# A minibinder for a questin oxidase family protein

The target was a questin oxidase family protein from unclassified Roseateles, possibly just one domain of it.

Target sequence: MQHAARLPGFDGYVERPRLTLDALAEASLAVYLTRHQFAALHLVTGTHALRVLLEAAASRGLEVDEGQVLRTAWRAWLGTYLSELRPAPAWALVQAGQAAEDDWTRALPSLHASMNDHRIKVADAAREEWRHRGWPGYALCLRAEGAAK

Starting minibinder: MEDRFEDLYSAAFFIRILFFFILEELAYLYRQRRKSGNDENARARALTKRALRFAARVLDFMSELIKSADPEEREELEKDRKILRAFYDLWLE

Here is the predicted structure of the unmutated complex.
């Protein structure tokens, strides 16, 4: 199975992904789904934020060098990944199972009642990214660590 | 436990991690604006101003790093700063 992204090497550790936003988003989800760790959460929310800001720039006619944006995003991604001690990406979970809008509708009230703002942020970003690419693994972001089997 | 990756790779890696955090805040506030249409309360305006002040401070810090960076790192930091500046400017106009 060909992954849409491969983790590029930092000094030969991992090959650089194709520098597209979808490739970074796939890698981000795969890494986050491994352990739902705090820094890895920012891979998902950070790549979503980049999509939002690139769309906002385009809608206002602001010229942005998207190639450089993706290069800078890769460096930030890699720094975050290394801070998690290189968790093995759960590539198979990205497209595993099924997801529907009701997964968020049912989960969000209890997440909003929690005091975990980061869980709320990743759930929101995952919903929007799922609406963009349809990868069912985004619904697994709604689960606490250790709930996925 | 934690390795000192910033010490190993320089302050430039640390500033790039902050880059993600800033983009997250700006994107979140942009989406909340679009959902609310023209209805914007004082809290949303205050959070937007705080996020923009933080981005401005990171831009200033990048300028300081650029002054002390060697030539290759300086060029990359200038490109990175230009990107953050462009996204920051989305909110000024």
């Amino acid at each position: 199975m060909q992954h849409a992204a491969r983790l590029p090497g930092f000094d030969g550790y991992v090959e650089r992904p194709r520098l597209t936003l979808d490739a970074l988003a796939e890698a981000s989800l795969a890494v986050y789904l491994t352990r739902h760790q705090f820094a890895a959460l920012h891979l998902v929310t950070g790549t979503h934020a980049l999509r939002v800001l690139l769309e906002a720039a385009a809608s206002r006619g602001l010229e942005v060098d998207e190639g450089q944006v993706l290069r800078t995003a890769w460096r930030a991604w890699l720094g975050t990944y290394l801070s998690e001690l290189r968790p093995a990406p759960a590539w198979a979970l990205v497209q595993a199972g099924q997801a529907a809008e009701d997964d968020w509708t049912r989960a969000l009230p209890s997440l909003h009642a929690s005091m975990n703002d980061h869980r709320i942020k990743v759930a929101d970003a995952a919903r929007e990214e799922w609406r963009h690419r349809g990868w069912p693994g985004y619904a697994l972001c709604l689960r606490a660590e250790g709930a996925a089997k | 436990m934690e390795d000192r990756f910033e010490d190993l790779y320089s302050a430039a890696f640390f500033i790039r991690i902050l880059f993600f955090f800033i983009l997250e805040e700006l994107a979140y506030l942009y989406r909340q604006r679009r959902k609310s249409g023209n209805d914007e309360n004082a809290r949303a305006r205050a959070l937007t101003k705080r996020a923009l002040r933080f981005a401005a401070r990171v831009l200033d810090f990048m300028s300081e790093l650029i002054k002390s960076a060697d030539p290759e790192e300086r060029e990359e930091l200038e490109k990175d700063r230009k990107i953050l500046r462009a996204f920051y400017d989305l909110w000024l106009e």

Every structure and binding outcome here is a prediction from modeled complexes, not a measurement.

## 1. F87H

We began with F87H, in the binder's third helix, where Phe87 lay against the target's Leu53, Leu54 and Val69. By the model, this variant was far less likely to bind than the starting design. It could not be placed reliably, so its contacts were unknown. Histidine is smaller and more polar, and probably suited that greasy patch poorly.

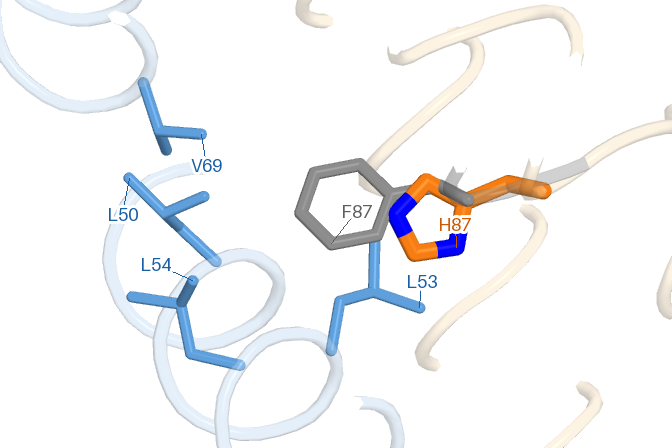
F87H near target Leu53, Leu54 and Val69, with the old side chain gray, the new one orange and target residues blue. The close-ups each come from a single predicted structure, whose polar contacts are dashed; the text follows the consensus of the predictions, so the two can differ.

## 2. F87M

What about F87M, at the same hydrophobic patch? The model judged it less likely to bind, and again offered no trustworthy arrangement. Methionine is nonpolar but flexible, so the patch may want a broad, rigid ring as well. Phe87 stayed.

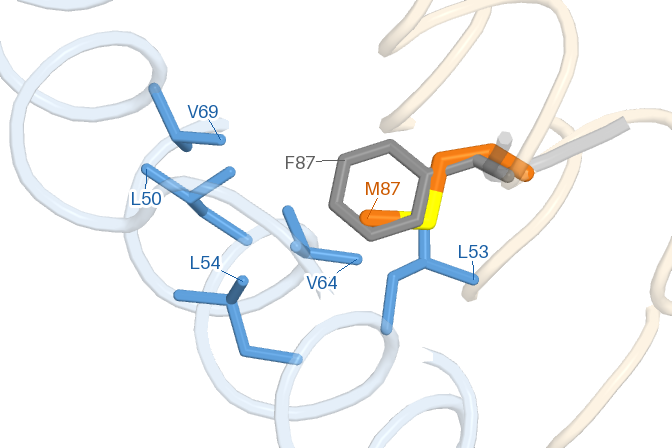
F87M beside target Leu50, Leu53, Leu54, Val64 and Val69.

## 3. F20N, F21L, E24M and R31N

These replacements all lay in the binder's first helix. Phe20 had covered the target's Gly46 and Ala76, and Phe21 its His42. Binder Glu24 had hydrogen-bonded to target His42, Thr45 and the Gly46 backbone, while binder Arg31 touched Val52 and formed salt bridges with Asp124 and Glu128.

Predicted binding became far less likely, with no dependable placement. Aromatic rings and charges had gone together, so no single replacement could take the blame.

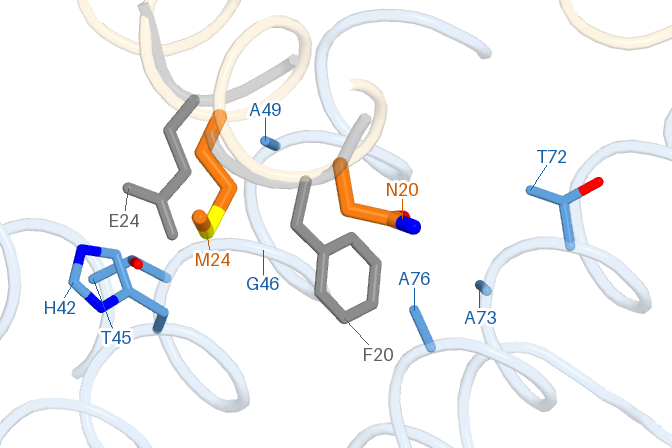
E24M and F20N near target His42, Thr45, Gly46 and Ala76.

## 4. R31K

Next came R31K alone, changing the binder arginine that met the target's Val52, Asp124 and Glu128. This variant was more likely to bind, by the model, and became the best design so far.

Lys31 kept those partners and added a hydrogen bond to target His48. Its compact charged tip may have fitted among them more easily than arginine's wide one.

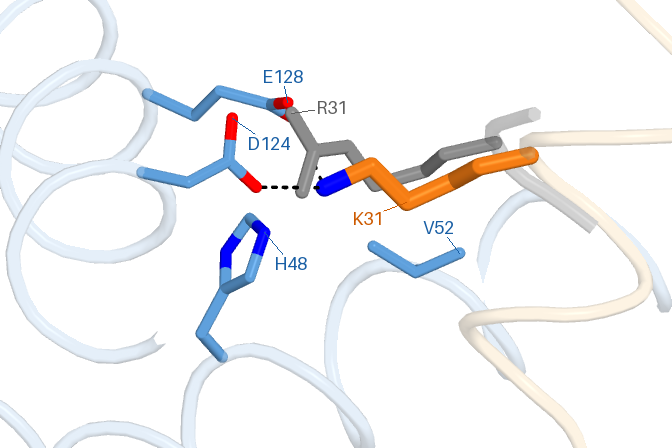
R31K with target His48, Val52, Asp124 and Glu128.

## 5. R16K, E24D, E76D and D89S

Binder Arg16 had touched the target's Ala76 and the like-charged Arg75, with which binder Glu76 formed a salt bridge. Glu24 had hydrogen-bonded around target His42, Thr45 and Gly46, and Asp89 had no lasting partner. The predicted chance of binding rose, and all four replacements were carried forward.

Asp24 kept the bond to target Thr45 and gained a salt bridge with Lys121. Asp76 bonded to target Gln68 instead of Arg75. Lys16 touched Thr72 but remained near Arg75, and Ser89 only grazed the target. Binder Tyr28 also settled against Lys121. Shorter acids may have matched the nearby polar groups better, though no replacement was tested separately.

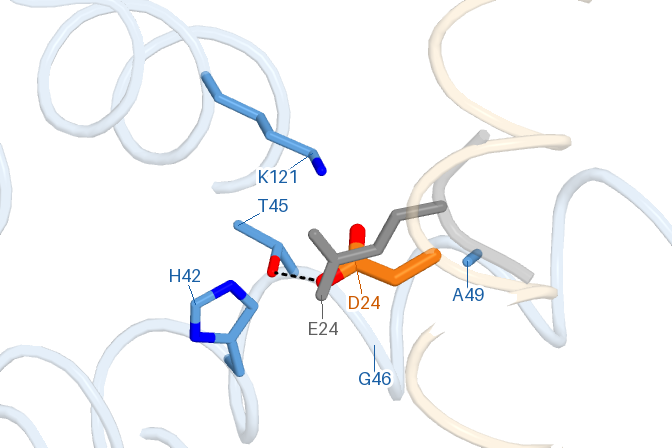
E24D among target His42, Thr45, Gly46 and Lys121.

## 6. F21W, D76E, D80Y and F87Y

Here binder Phe21 had rested on target His42, Asp76 had bonded to Gln68, and Asp80 to Gln68 and Thr72. Phe87 had contacted target Leu53, Leu54, Ala57 and Val64. The model rated this variant far less likely to bind than the best design so far.

The binder shifted. Trp21 met target Phe38 and His42, Glu76 returned to Arg75, and Tyr80 lay over Thr72 and Ala76, while Tyr87 retained only Leu53. Added bulk and the lost bonds to Gln68 were plausible causes, but could not be separated.

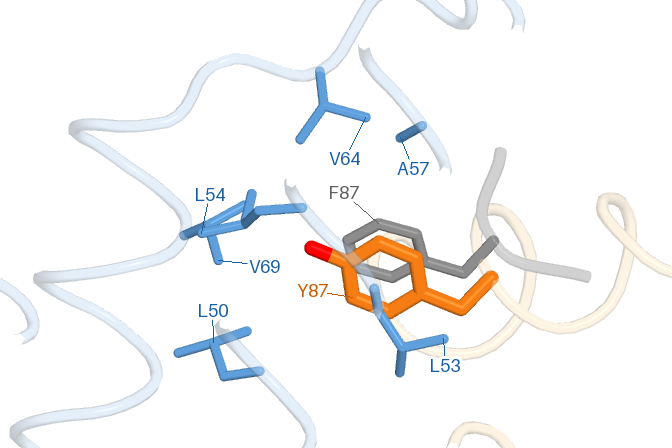
F87Y near target Leu53, Leu54, Ala57 and Val64.

## 7. F21H

F21H changed only the binder ring resting on target His42. Binding was far less likely in the model.

His21 still touched His42, yet the binder moved, and its Phe13, Lys16 and Ile17 lost their respective contacts with target Arg75, Thr72 and Ala76. A nonpolar ring of phenylalanine's size apparently helped hold the whole helix in position.

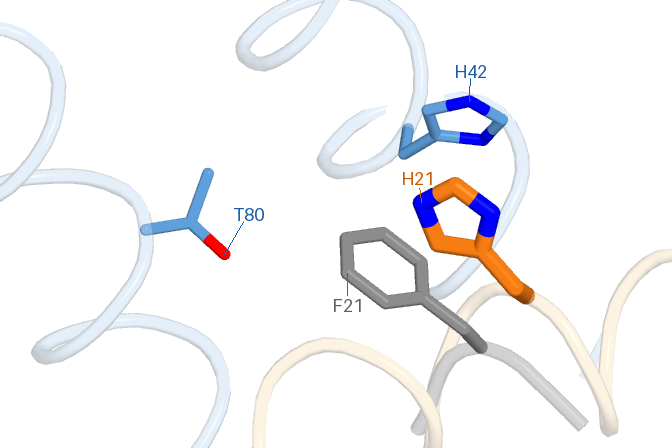
F21H with target His42 and Thr80.

## 8. K16F and F21I

Binder Lys16 had lain against target Thr72 and Arg75, and Phe21 against His42. With both replaced, the modeled likelihood of binding fell sharply.

The binder again slid, bringing Phe16 onto target Ala76 and Thr80 and leaving Ile21 without a steady partner. Removing the like-charge pairing was not enough. Losing the ring at 21 may have mattered, as in the previous variant, but Phe16 could also have contributed.

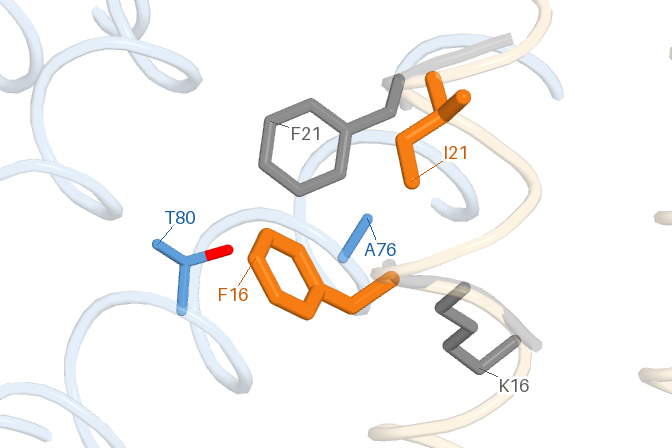
K16F and F21I with target Ala76 and Thr80, the earlier binder superimposed on the new one.

## 9. S89Y

S89Y enlarged a third-helix residue that had only brushed the target's Arg60 and Leu62. By the model, the variant was less likely to bind. Tyr89 merely skimmed Leu62, so its ring found little to cover, though the contacts did not really explain the decline.

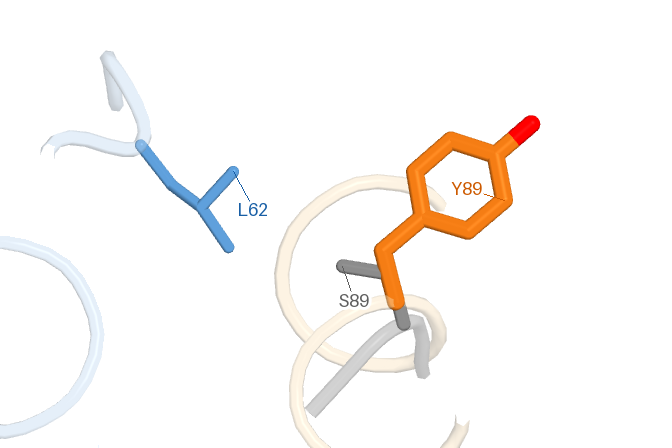
S89Y beside target Leu62.

## 10. A27V

Binder Ala27 sat against the target's Ala49, Val52 and Leu53. Replacing it with valine made predicted binding less likely.

Val27 touched the same residues, but farther along the binder, Tyr30 lost target Ala56, and Lys31 lost Val52 and its salt bridge with Glu128. The branched side chain probably propped the helix away from a closely fitting surface.

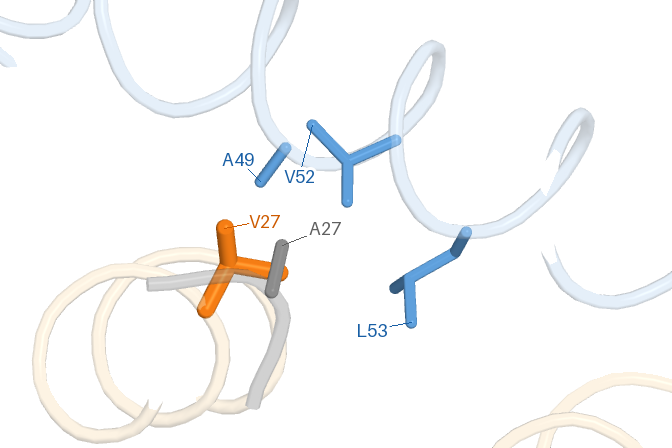
A27V against target Ala49, Val52 and Leu53.

## 11. Y28G

Y28G removed the binder ring that lay along target Lys121. The model found this variant far less likely to bind.

Gly28 made no persistent contact, and the binder shifted, losing its grip around target Thr72, Arg75 and Ala76. Tyrosine can cover the hydrocarbon stem of a lysine, while glycine covers nothing and tends to loosen helices. Either effect could have been responsible.

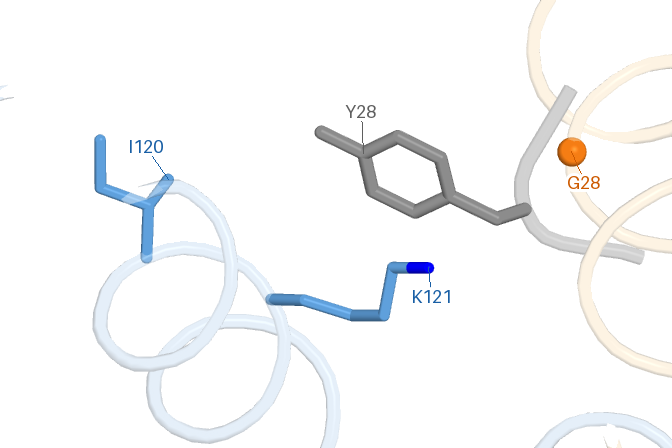
Y28G near target Ile120 and Lys121.

## 12. L23N and K35R

In the binder's first helix, Leu23 had touched target Leu53, while Lys35 scarcely reached Asp124. This pair was more likely to bind, by the model, and both replacements entered the best design so far.

Asn23 still touched Leu53, and Arg35 formed salt bridges with target Asp124 and Glu128. Binder Phe20 also gained Leu50, and Asp24 bonded to the Gly46 backbone. Arginine's reach offered a plausible explanation, but its share could not be separated from that of Asn23.

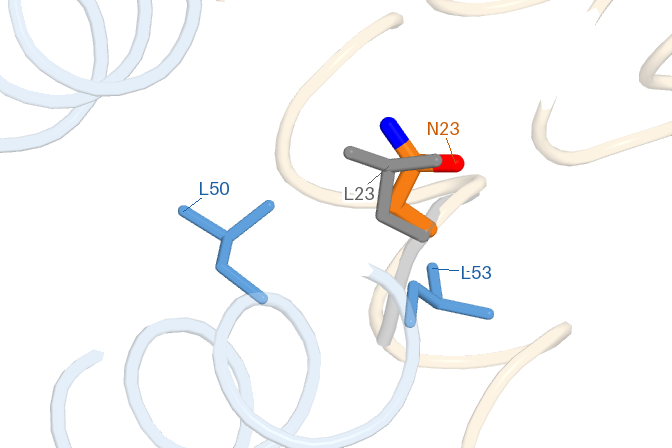
L23N beside target Leu50 and Leu53.

## 13. F21K, N23S, D24E and F87L

Binder Phe21 had contacted target His42, and Asn23 had touched Leu53. Asp24 had linked the target's Thr45, Gly46 and Lys121, while Phe87 covered Leu53, Leu54 and Val64. The modeled chance of binding dropped.

Lys21 found no stable partner, Ser23 made only glancing contact, and Leu87 kept just Leu53. Glu24 bonded to target His42, but both it and binder Glu25 now lacked salt bridges with Lys121. Thinner hydrophobic contact and lost charge pairing may both have counted.

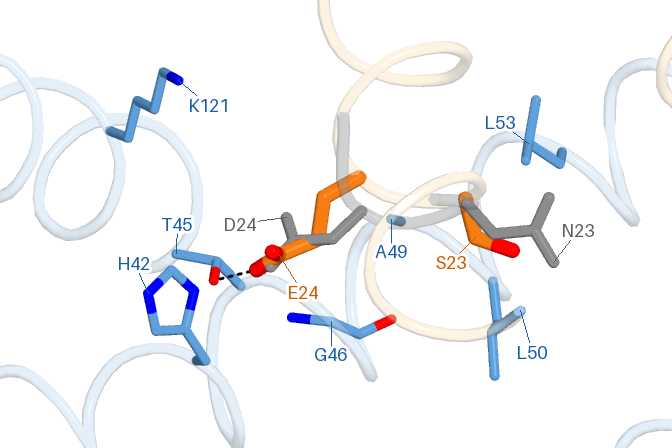
D24E and N23S near target His42, Thr45, Leu53 and Lys121.

## 14. F13L and E93N

Binder Phe13 had lain over target Arg75 and Gly79, and the terminal Glu93 had formed a salt bridge with Arg60. The variant was about as likely to bind, by the model, and was not adopted.

Leu13 touched target Phe10 instead, and Asn93 hardly reached Arg60. These peripheral contacts may have been dispensable, or the changes may have offset each other.

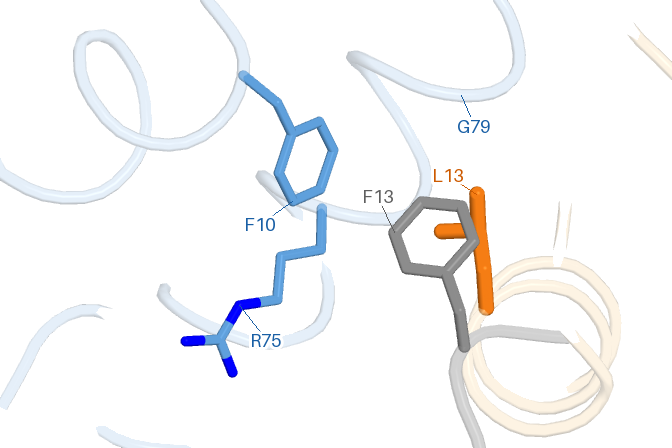
F13L with target Phe10, Arg75 and Gly79.

## 15. F13L and L26I

This time F13L, at the ring over target Arg75 and Gly79, came with a replacement of binder Leu26, which had no consistent target contact. The model considered the pair less likely to bind.

Ile26 reached target Leu53, but Leu13 only brushed Arg75 and Gly79, without meeting Phe10. That thinner contact, or isoleucine's branching within the helix, might explain the result. Neither was isolated.

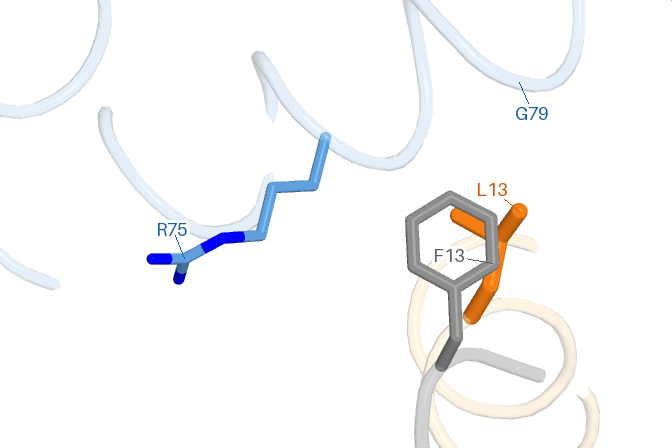
F13L near target Arg75 and Gly79.

## What the target wanted

Variant 12 was the best overall, carrying R16K, L23N, E24D, R31K, K35R, E76D and D89S. Its interface was modeled with confidence, and it was predicted to be far more likely to bind than the starting design.

Final sequence: MEDRFEDLYSAAFFIKILFFFINDELAYLYKQRRRSGNDENARARALTKRALRFAARVLDFMSELIKSADPEEREDLEKDRKILRAFYSLWLE

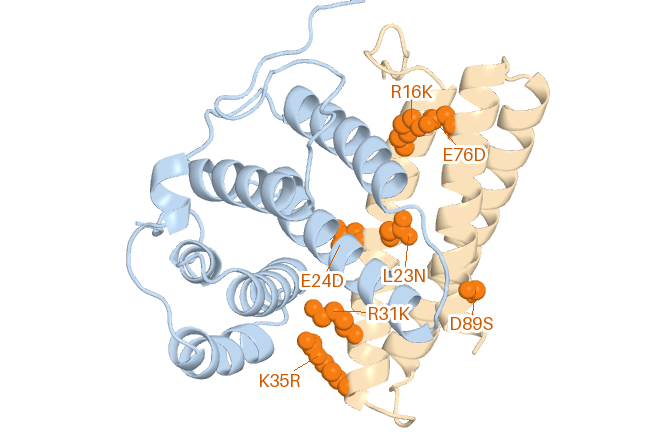
The final complex, with the target pale blue, the binder pale orange and side chains that differ from the start as orange spheres.

The predictions favored phenylalanine at binder position 87, over the target's Leu53, Leu54 and Val64, and at 21, against His42. They also favored Tyr28 along target Lys121 and a small alanine at 27. Binder Phe20 spanned the surface around target Gly46, Leu50 and Ala76, although it was never changed alone.

Around that core, the predictions favored complementary polar groups. Binder Lys31 and Arg35 faced the target's Asp124 and Glu128, Asp24 and Glu25 faced Lys121, and Asp76 and Asp80 bonded to Gln68. Of these, only Lys31 was shown to help on its own.

The things to avoid, by the model, were polar or non-aromatic substitutes for the rings at binder positions 21 and 87, glycine at 28, and added bulk at 27 or 89.